Side-chain replacements in a minibinder against a fimbrial protein

The starting design was a 92-residue minibinder that laid an extended run of strand between strands of its target, a fimbrial protein from Enterobacterales, with two helices resting alongside.

Target sequence: MRTGTMMMRLFNLALLGLSAAGPGMALAAVENNVHFSGTLVAEPCVIPAGEENVRLEFGTVVDKYLYANQRTHSQPFTIHLTECDPAIAPTLSVTFSGTPSTALPGLLALDAGSGASGVAIGLETQDGKALPLEQISPVTVLVAGENRVTYQAYVQGEPGAIADRSIGHGEFTATANFSLNYE

Starting binder sequence: GEPDYDVIGYGTGTRLPFNPDGTPLPPGSHRYVYRFYLIPAYSRILPSDATEEEIERAKEEHRRRIAEAKTPEERAQLEAGFRNFLEQLEAQ

Structure prediction before any mutation:
Amino acid sequence: MRTGTMMMRLFNLALLGLSAAGPGMALAAVENNVHFSGTLVAEPCVIPAGEENVRLEFGTVVDKYLYANQRTHSQPFTIHLTECDPAIAPTLSVTFSGTPSTALPGLLALDAGSGASGVAIGLETQDGKALPLEQISPVTVLVAGENRVTYQAYVQGEPGAIADRSIGHGEFTATANFSLNYE
Amino acid sequence: GEPDYDVIGYGTGTRLPFNPDGTPLPPGSHRYVYRFYLIPAYSRILPSDATEEEIERAKEEHRRRIAEAKTPEERAQLEAGFRNFLEQLEAQ
């Protein structure tokens, strides 16, 4: 029975020179596996457990408003950072990514399975400047301890759906990822 | 050089020396990638010919979500959504 060695392999693959890949596999410059290193890297800030998923509810959007105005007013959402140490990195910027809308370049597409259609989600800085997907946000100067960084989101009608008055009604969701860039 | 890999809290963070478009970050700068969901749960597009009952039900749902808010930031976000909805109704 090889269980003692086997149990260590799952965690030992992270410890002694081979990450989660089995023996004979290369260490991974191109792989995003959890592994141990000889040095613990300090993070400039911490996102509290359970707050990595930022939820935004637009509520109810009226189709006629989109036909007349193209987009809704923006709604804020906040990324909560704790235990920030500006001595490690004094500044932060954020990049949002996700499935882009084909009809509205730089905006976030609705998830497949949404009942609604003909709209996309736009992102902005707190002061209302457009923040396309994959574009780095303006810099935020960090203070020691707690930092709350606010962005905004809105719903925009696609030009074809507006022209044809063909925005589809129903519920919708959308999914974006965010990355933190410290300097 | 070799990429660094970090275990960051509950989720995963990957420390990358380049922007999402592949361009390099300034020397000494890194990006930590977290996953999050910007989920417009309870979001819907309502037709302009919705009945008064449907409109009142939507208003009640907004009020309920606001009352259930757990943080000032969540409340502010939900209040903005309700304000936007009311403005959209008035623009009719």

Binder residues 31 to 46 ran along target residues 170 to 182 on one side and, for part of their length, 53 to 63 on the other. The second helix reached from target Arg148 to Tyr65. All structures and binding outcomes here were computational estimates, and none was measured. Each variant was compared with its parent, the best design up to that point, and every replacement was in the binder.

1. The variant p.Ala41Asp + p.Gln77Thr left predicted affinity about the same and was set aside. Binder Asp41 gained a salt bridge with target Arg55, while the shorter Thr77 stayed against target Pro76 but lost Leu56 and the hydrogen bond to the Glu57 backbone. Gain and loss may have cancelled.

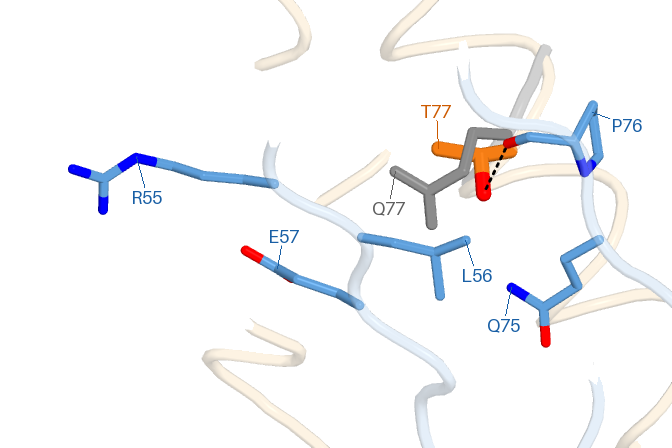
The p.Gln77Thr replacement, with the old side chain gray, the new one orange, and target Leu56, Glu57, Gln75 and Pro76 blue. Here and below, any dashes link polar atoms that lie close in one sampled model; the description keeps to bonds found in a majority of the models.

2. With p.His30Phe + p.Ile39Ala + p.Arg44Pro, predicted affinity decreased, and the parent stayed. Binder Ala39 gained a backbone hydrogen bond with target Val54, but positions 30 and 44 lost theirs with target Tyr182 and Gly59, respectively. Proline has no amide hydrogen to donate to a neighboring strand, making it a plausible contributor.

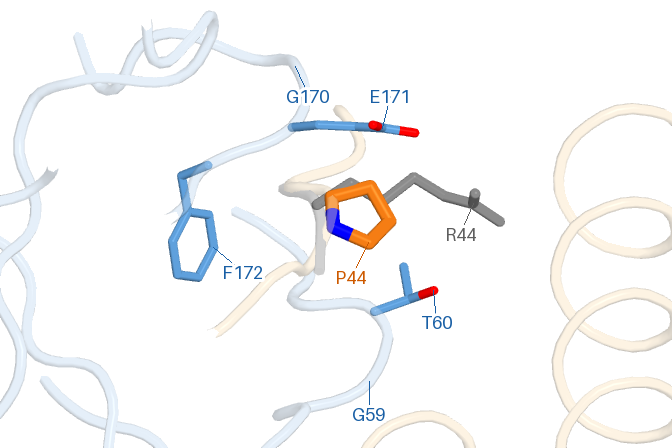
The p.Arg44Pro replacement beside target Gly59, Thr60 and Glu171.

3. The variant p.Tyr10Asn + p.Ile39Ala ranked better and became the parent. Binder Ile39 had only grazed the target, whereas Ala39 formed backbone hydrogen bonds with target Val54 and Leu56. Position 10 gave up a marginal contact with target Glu52. Closer strand pairing may have helped, although neither replacement was tested alone.

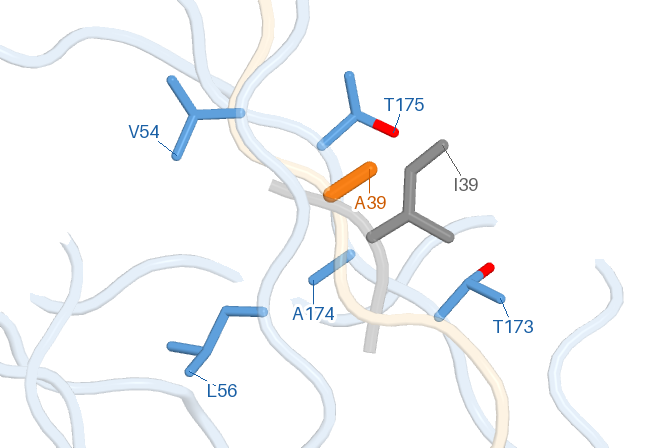
The p.Ile39Ala replacement near target Val54, Leu56 and Ala174.

4. Predicted binding was weaker for p.Asp6Thr + p.Glu73Lys, which was dropped. Binder Glu73 had formed a salt bridge with target Arg148, and lysine put a positive charge beside that arginine instead. Since binder Thr6 only brushed target Val41, the charge reversal was the likelier cause.

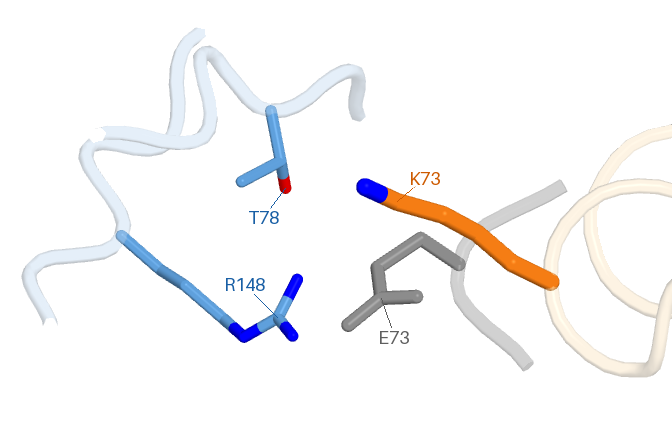
The p.Glu73Lys replacement with target Thr78 and Arg148.

5. The combination p.Gly81Trp + p.Gln88Trp + p.Ala91Leu ranked far worse and was discarded. Binder Trp81 reached target Gln75, and Leu91 remained against target Tyr65. Binder Trp88 touched more surface than glutamine had, but lost the hydrogen bond to the target Val62 backbone. The added bulk may have disturbed the seating of the helix.

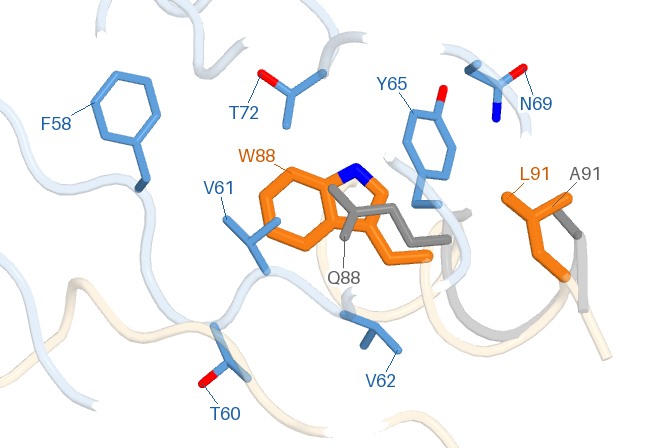
The p.Gln88Trp + p.Ala91Leu replacements near target Val62, Tyr65 and Thr72.

6. For p.Gly9His + p.Ser43Tyr + p.Asn84Glu, predicted affinity was much lower, so the parent stood. Binder Ser43 had hydrogen-bonded to the backbone of target Phe58. Tyrosine bonded to target Leu56 instead and set a large ring among Phe58, Ile121 and Phe172, possibly crowding the site. Binder His9 also lost glycine's backbone bond to target Glu43, while Glu84 still engaged target His73.

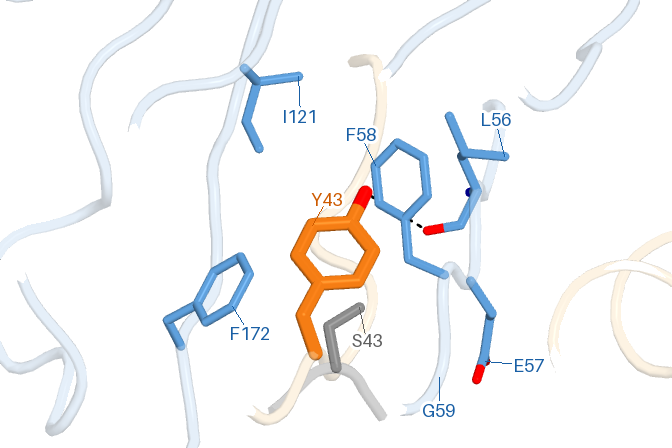
The p.Ser43Tyr replacement among target Leu56, Phe58, Ile121 and Phe172.

7. The predicted effect of p.Tyr5Glu + p.Arg44Pro was negative, and neither replacement was kept. Binder position 5 had no lasting contact in either form. Binder Pro44 again lost the backbone bond with target Gly59 and the contact with Glu171, suggesting that interrupted strand pairing was costly.

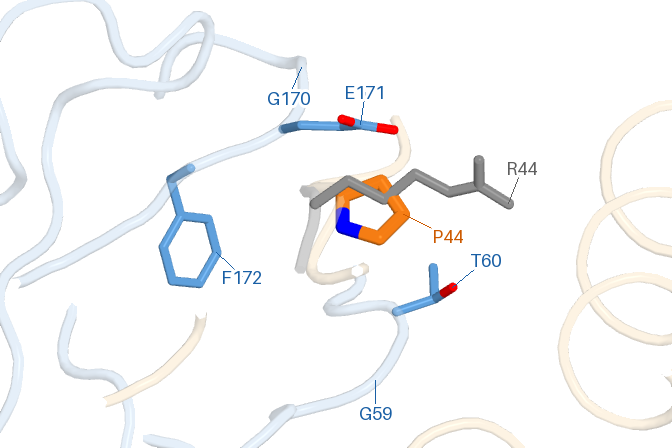
The p.Arg44Pro replacement with target Gly59, Thr60, Gly170 and Glu171.

8. The variant p.Asp4Glu + p.Pro26Ser + p.Arg44Pro ranked worse and was also dropped. Binder Glu4 made no steady contact and Ser26 only skimmed target Glu183, while Pro44 kept its bond with target Val61 but not Gly59. Three losses with different accompanying replacements implicated the proline, though none isolated it.

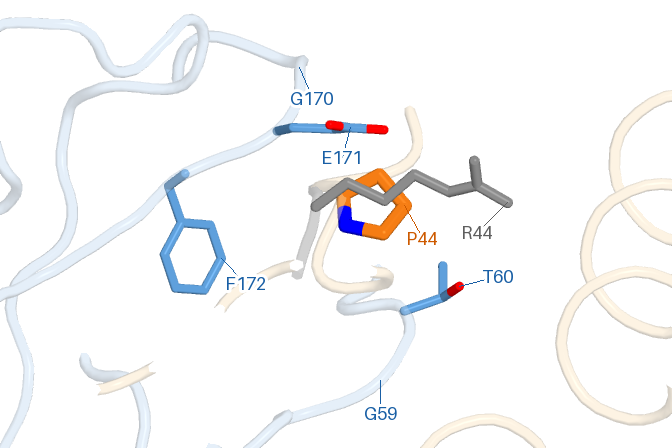
The p.Arg44Pro replacement near target Gly59, Glu171 and Phe172.

9. On its own, p.Ile45Val made little difference to predicted affinity, and isoleucine stayed. Valine, one carbon smaller, no longer reached target Val119 or Ile167. It retained target Ala116, His169 and Phe172 and the backbone bond with Gly170, which apparently sufficed.

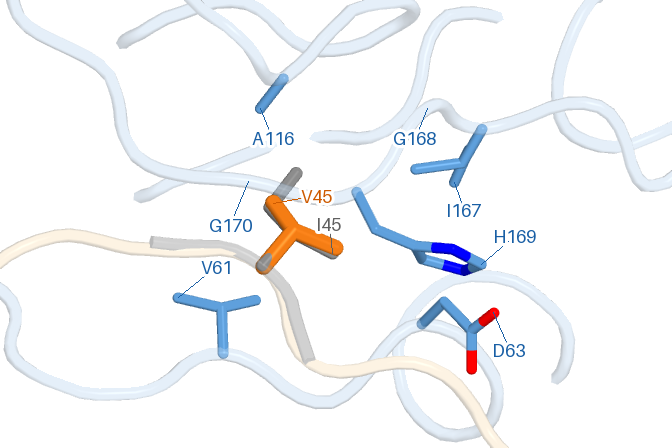
The p.Ile45Val replacement among target Ala116, Ile167, His169 and Gly170.

10. The variant p.Ala41Pro ranked level with the parent and was not adopted. Proline gave up alanine's backbone bond with target Leu56 and only grazed Glu171. Binder Arg35 gained a backbone bond with target Val54, so a rearrangement may have compensated.

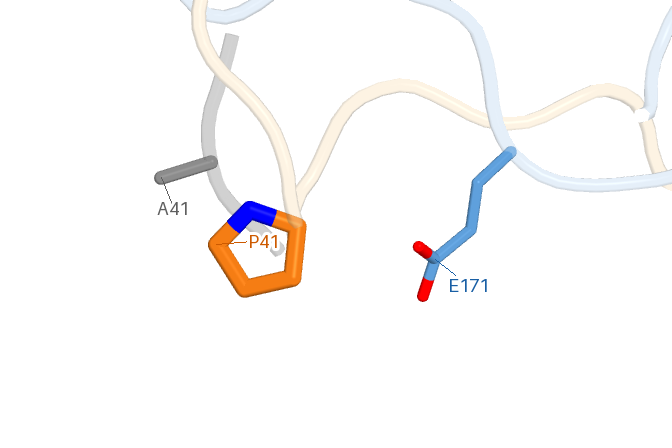
The p.Ala41Pro replacement near target Glu171, with the old binder laid onto the new pose.

11. Predicted binding was essentially unchanged by p.Gly9Asn, and glycine was retained. Both residues hydrogen-bonded to target Glu43 through the binder backbone, which probably left the added side chain little to contribute.

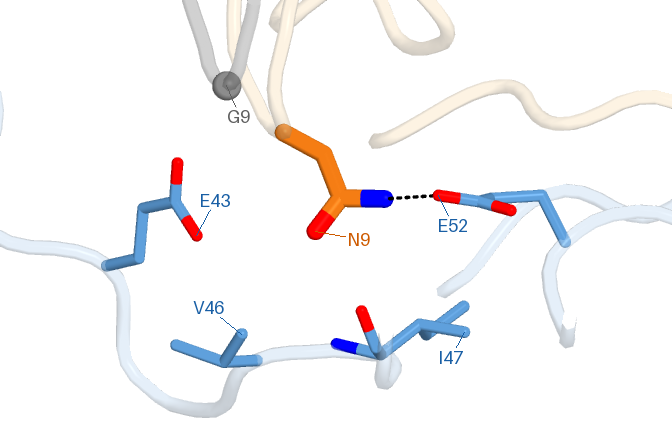
The p.Gly9Asn replacement with target Glu43, Ile47 and Glu52.

12. The predicted effect of p.Tyr37Gln was neutral, leaving the parent in place. Glutamine stayed against target Thr175 but lost Asn53, Asn177 and the backbone bond with Val54. The contacts did not explain why these losses were tolerated.

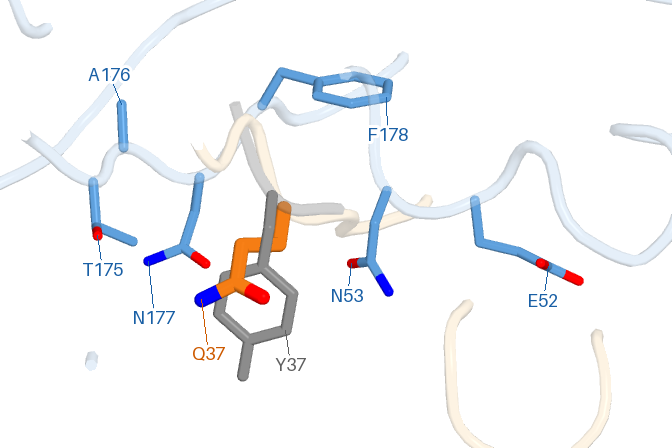
The p.Tyr37Gln replacement beside target Asn53, Thr175 and Asn177.

13. With p.Asp4Tyr, predicted affinity held steady, and the parent was kept. Aspartate had made no persistent contact, and tyrosine merely brushed target Ser37 and Thr39, consistent with a peripheral loop position.

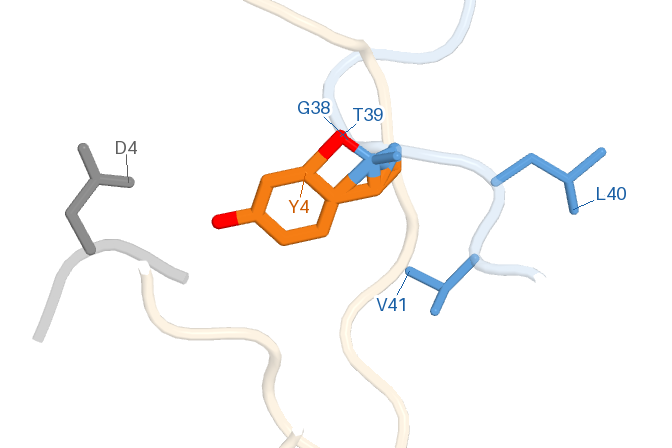
The p.Asp4Tyr replacement near target Thr39 and Leu40, with the old binder laid onto the new pose.

14. The pair p.Tyr42Lys + p.Asn84Tyr ranked about the same and was not carried forward. Binder position 42 exchanged contact with target Glu57 for a salt bridge with Glu171. Binder Tyr84 lay against target His73 and Gln75 but lost asparagine's hydrogen bond to the His73 backbone. These exchanges may have balanced.

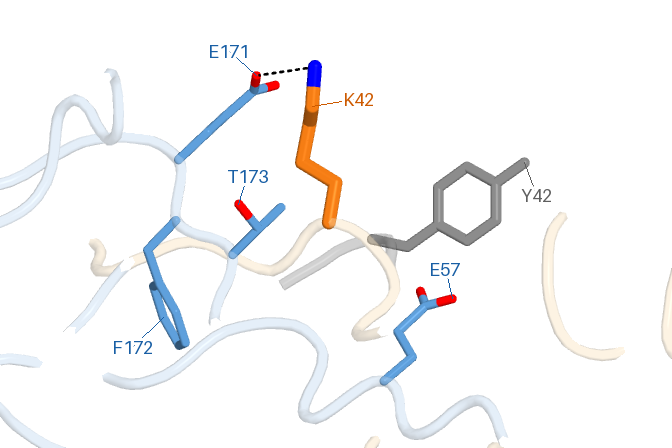
The p.Tyr42Lys replacement with target Glu57, Glu171 and Thr173.

15. Predicted affinity decreased sharply with p.Gln77Tyr + p.Asn84Thr + p.Gln88Val, which was rejected. Binder Tyr77 bonded to the target backbone at Glu57 and Phe58, but Thr84 and Val88 lost the bonds to target His73 and Val62, respectively. Both are also beta-branched, a shape that helices disfavor, so lost anchoring and a less stable helix were possible causes.

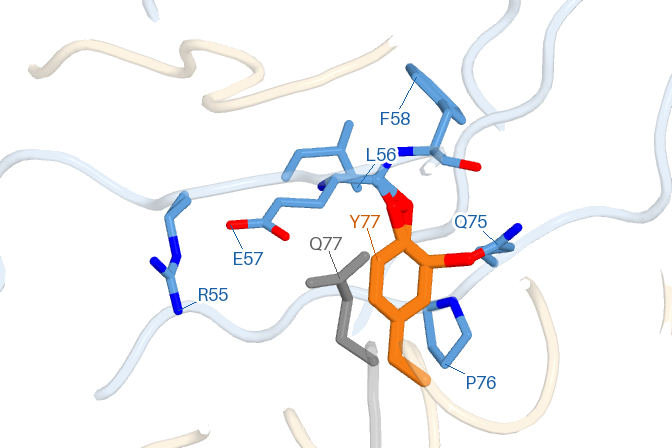
The p.Gln77Tyr replacement near target Glu57, Phe58 and Gln75.

16. With p.Pro40Ile alone, predicted affinity increased, and this variant became the parent. Proline had touched target Phe58 and Ala174. Isoleucine kept both, reached target Leu56 and Phe172, and formed a backbone hydrogen bond with Ala174. It probably helped both by filling hydrophobic space and by supplying the amide hydrogen that proline lacked.

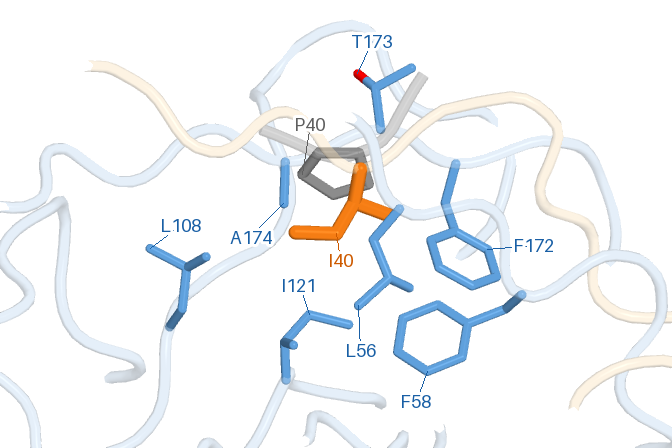
The p.Pro40Ile replacement among target Leu56, Phe58, Phe172 and Ala174.

17. Predicted binding was stronger for p.Asn10Tyr + p.Phe36Tyr + p.Ala39Ile, and all three were carried forward. Binder Tyr10 rested against target Glu52, while Tyr36 kept phenylalanine's contacts with target Ile47, Glu52, Phe178 and Leu180. Binder Ile39 preserved the backbone bonds with target Val54 and Leu56, so that pairing did not require alanine here. These modest contact changes did not reveal which replacement mattered.

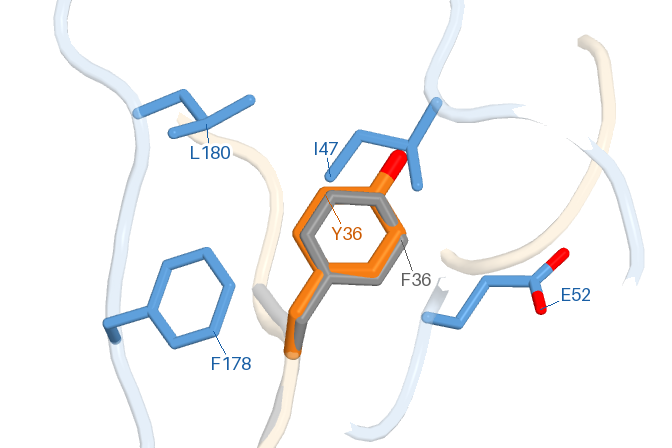
The p.Phe36Tyr replacement among target Ile47, Glu52, Phe178 and Leu180.

18. The variant p.Arg44Trp + p.Ile45Thr + p.Ala58Leu ranked far worse, and the parent remained. Binder Trp44 kept its backbone bonds but lost target Thr60, which binder Leu58 now scarcely touched. Binder Thr45 gained hydrogen bonds to the target backbone but lost target Asp63, Val119 and Ile167. Valine had lost the latter two without penalty, so threonine's polarity in a largely hydrophobic pocket, or the other replacements, offered a likelier explanation.

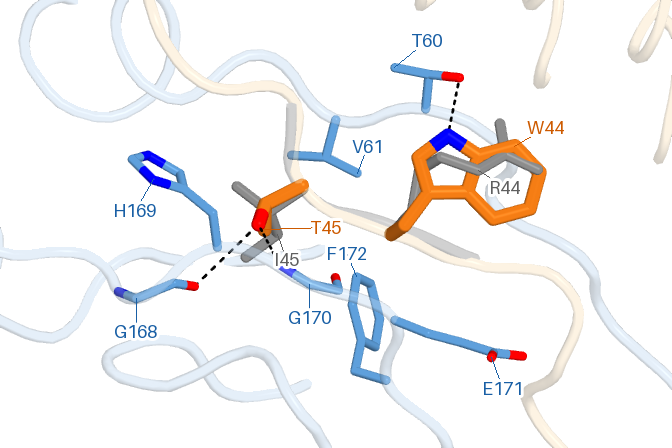
The p.Arg44Trp + p.Ile45Thr replacements near target Thr60, His169, Gly170 and Phe172.

The best design overall was variant 17, whose predicted affinity was far higher than that of the start and whose interface was modelled with confidence. Because binder positions 10 and 39 had reverted, its net change was p.Phe36Tyr + p.Pro40Ile.

Final binder sequence: GEPDYDVIGYGTGTRLPFNPDGTPLPPGSHRYVYRYYLIIAYSRILPSDATEEEIERAKEEHRRRIAEAKTPEERAQLEAGFRNFLEQLEAQ

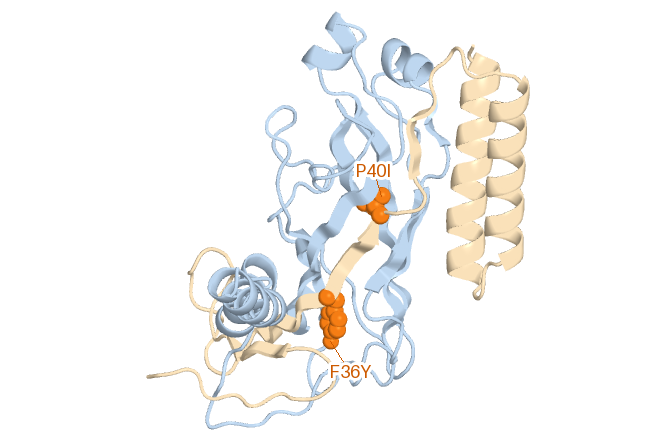
The final complex, with the target pale blue, the binder pale orange, and side chains that differ from the start as orange spheres.

The predictions favored a binder whose residues 36 to 46 paired their backbone with the target strands on both sides. Hydrophobic side chains anchored this segment: an aromatic ring at 36, leucine at 38, isoleucine or valine at 45, and isoleucine at 40, the only replacement predicted to help on its own. Designs that ranked well also kept a small serine at binder position 43, an acidic Glu73 facing target Arg148, and Gln88 bonded to the target Val62 backbone, although the evidence for these came from combined replacements. Binder positions 4, 9, 37 and 41 tolerated single changes. The predictions argued against proline at 44 and, less certainly, against a positive charge at 73, a bulky ring at 43, a polar residue at 45, and multiple tryptophans or beta-branched residues on the contact face of the second helix.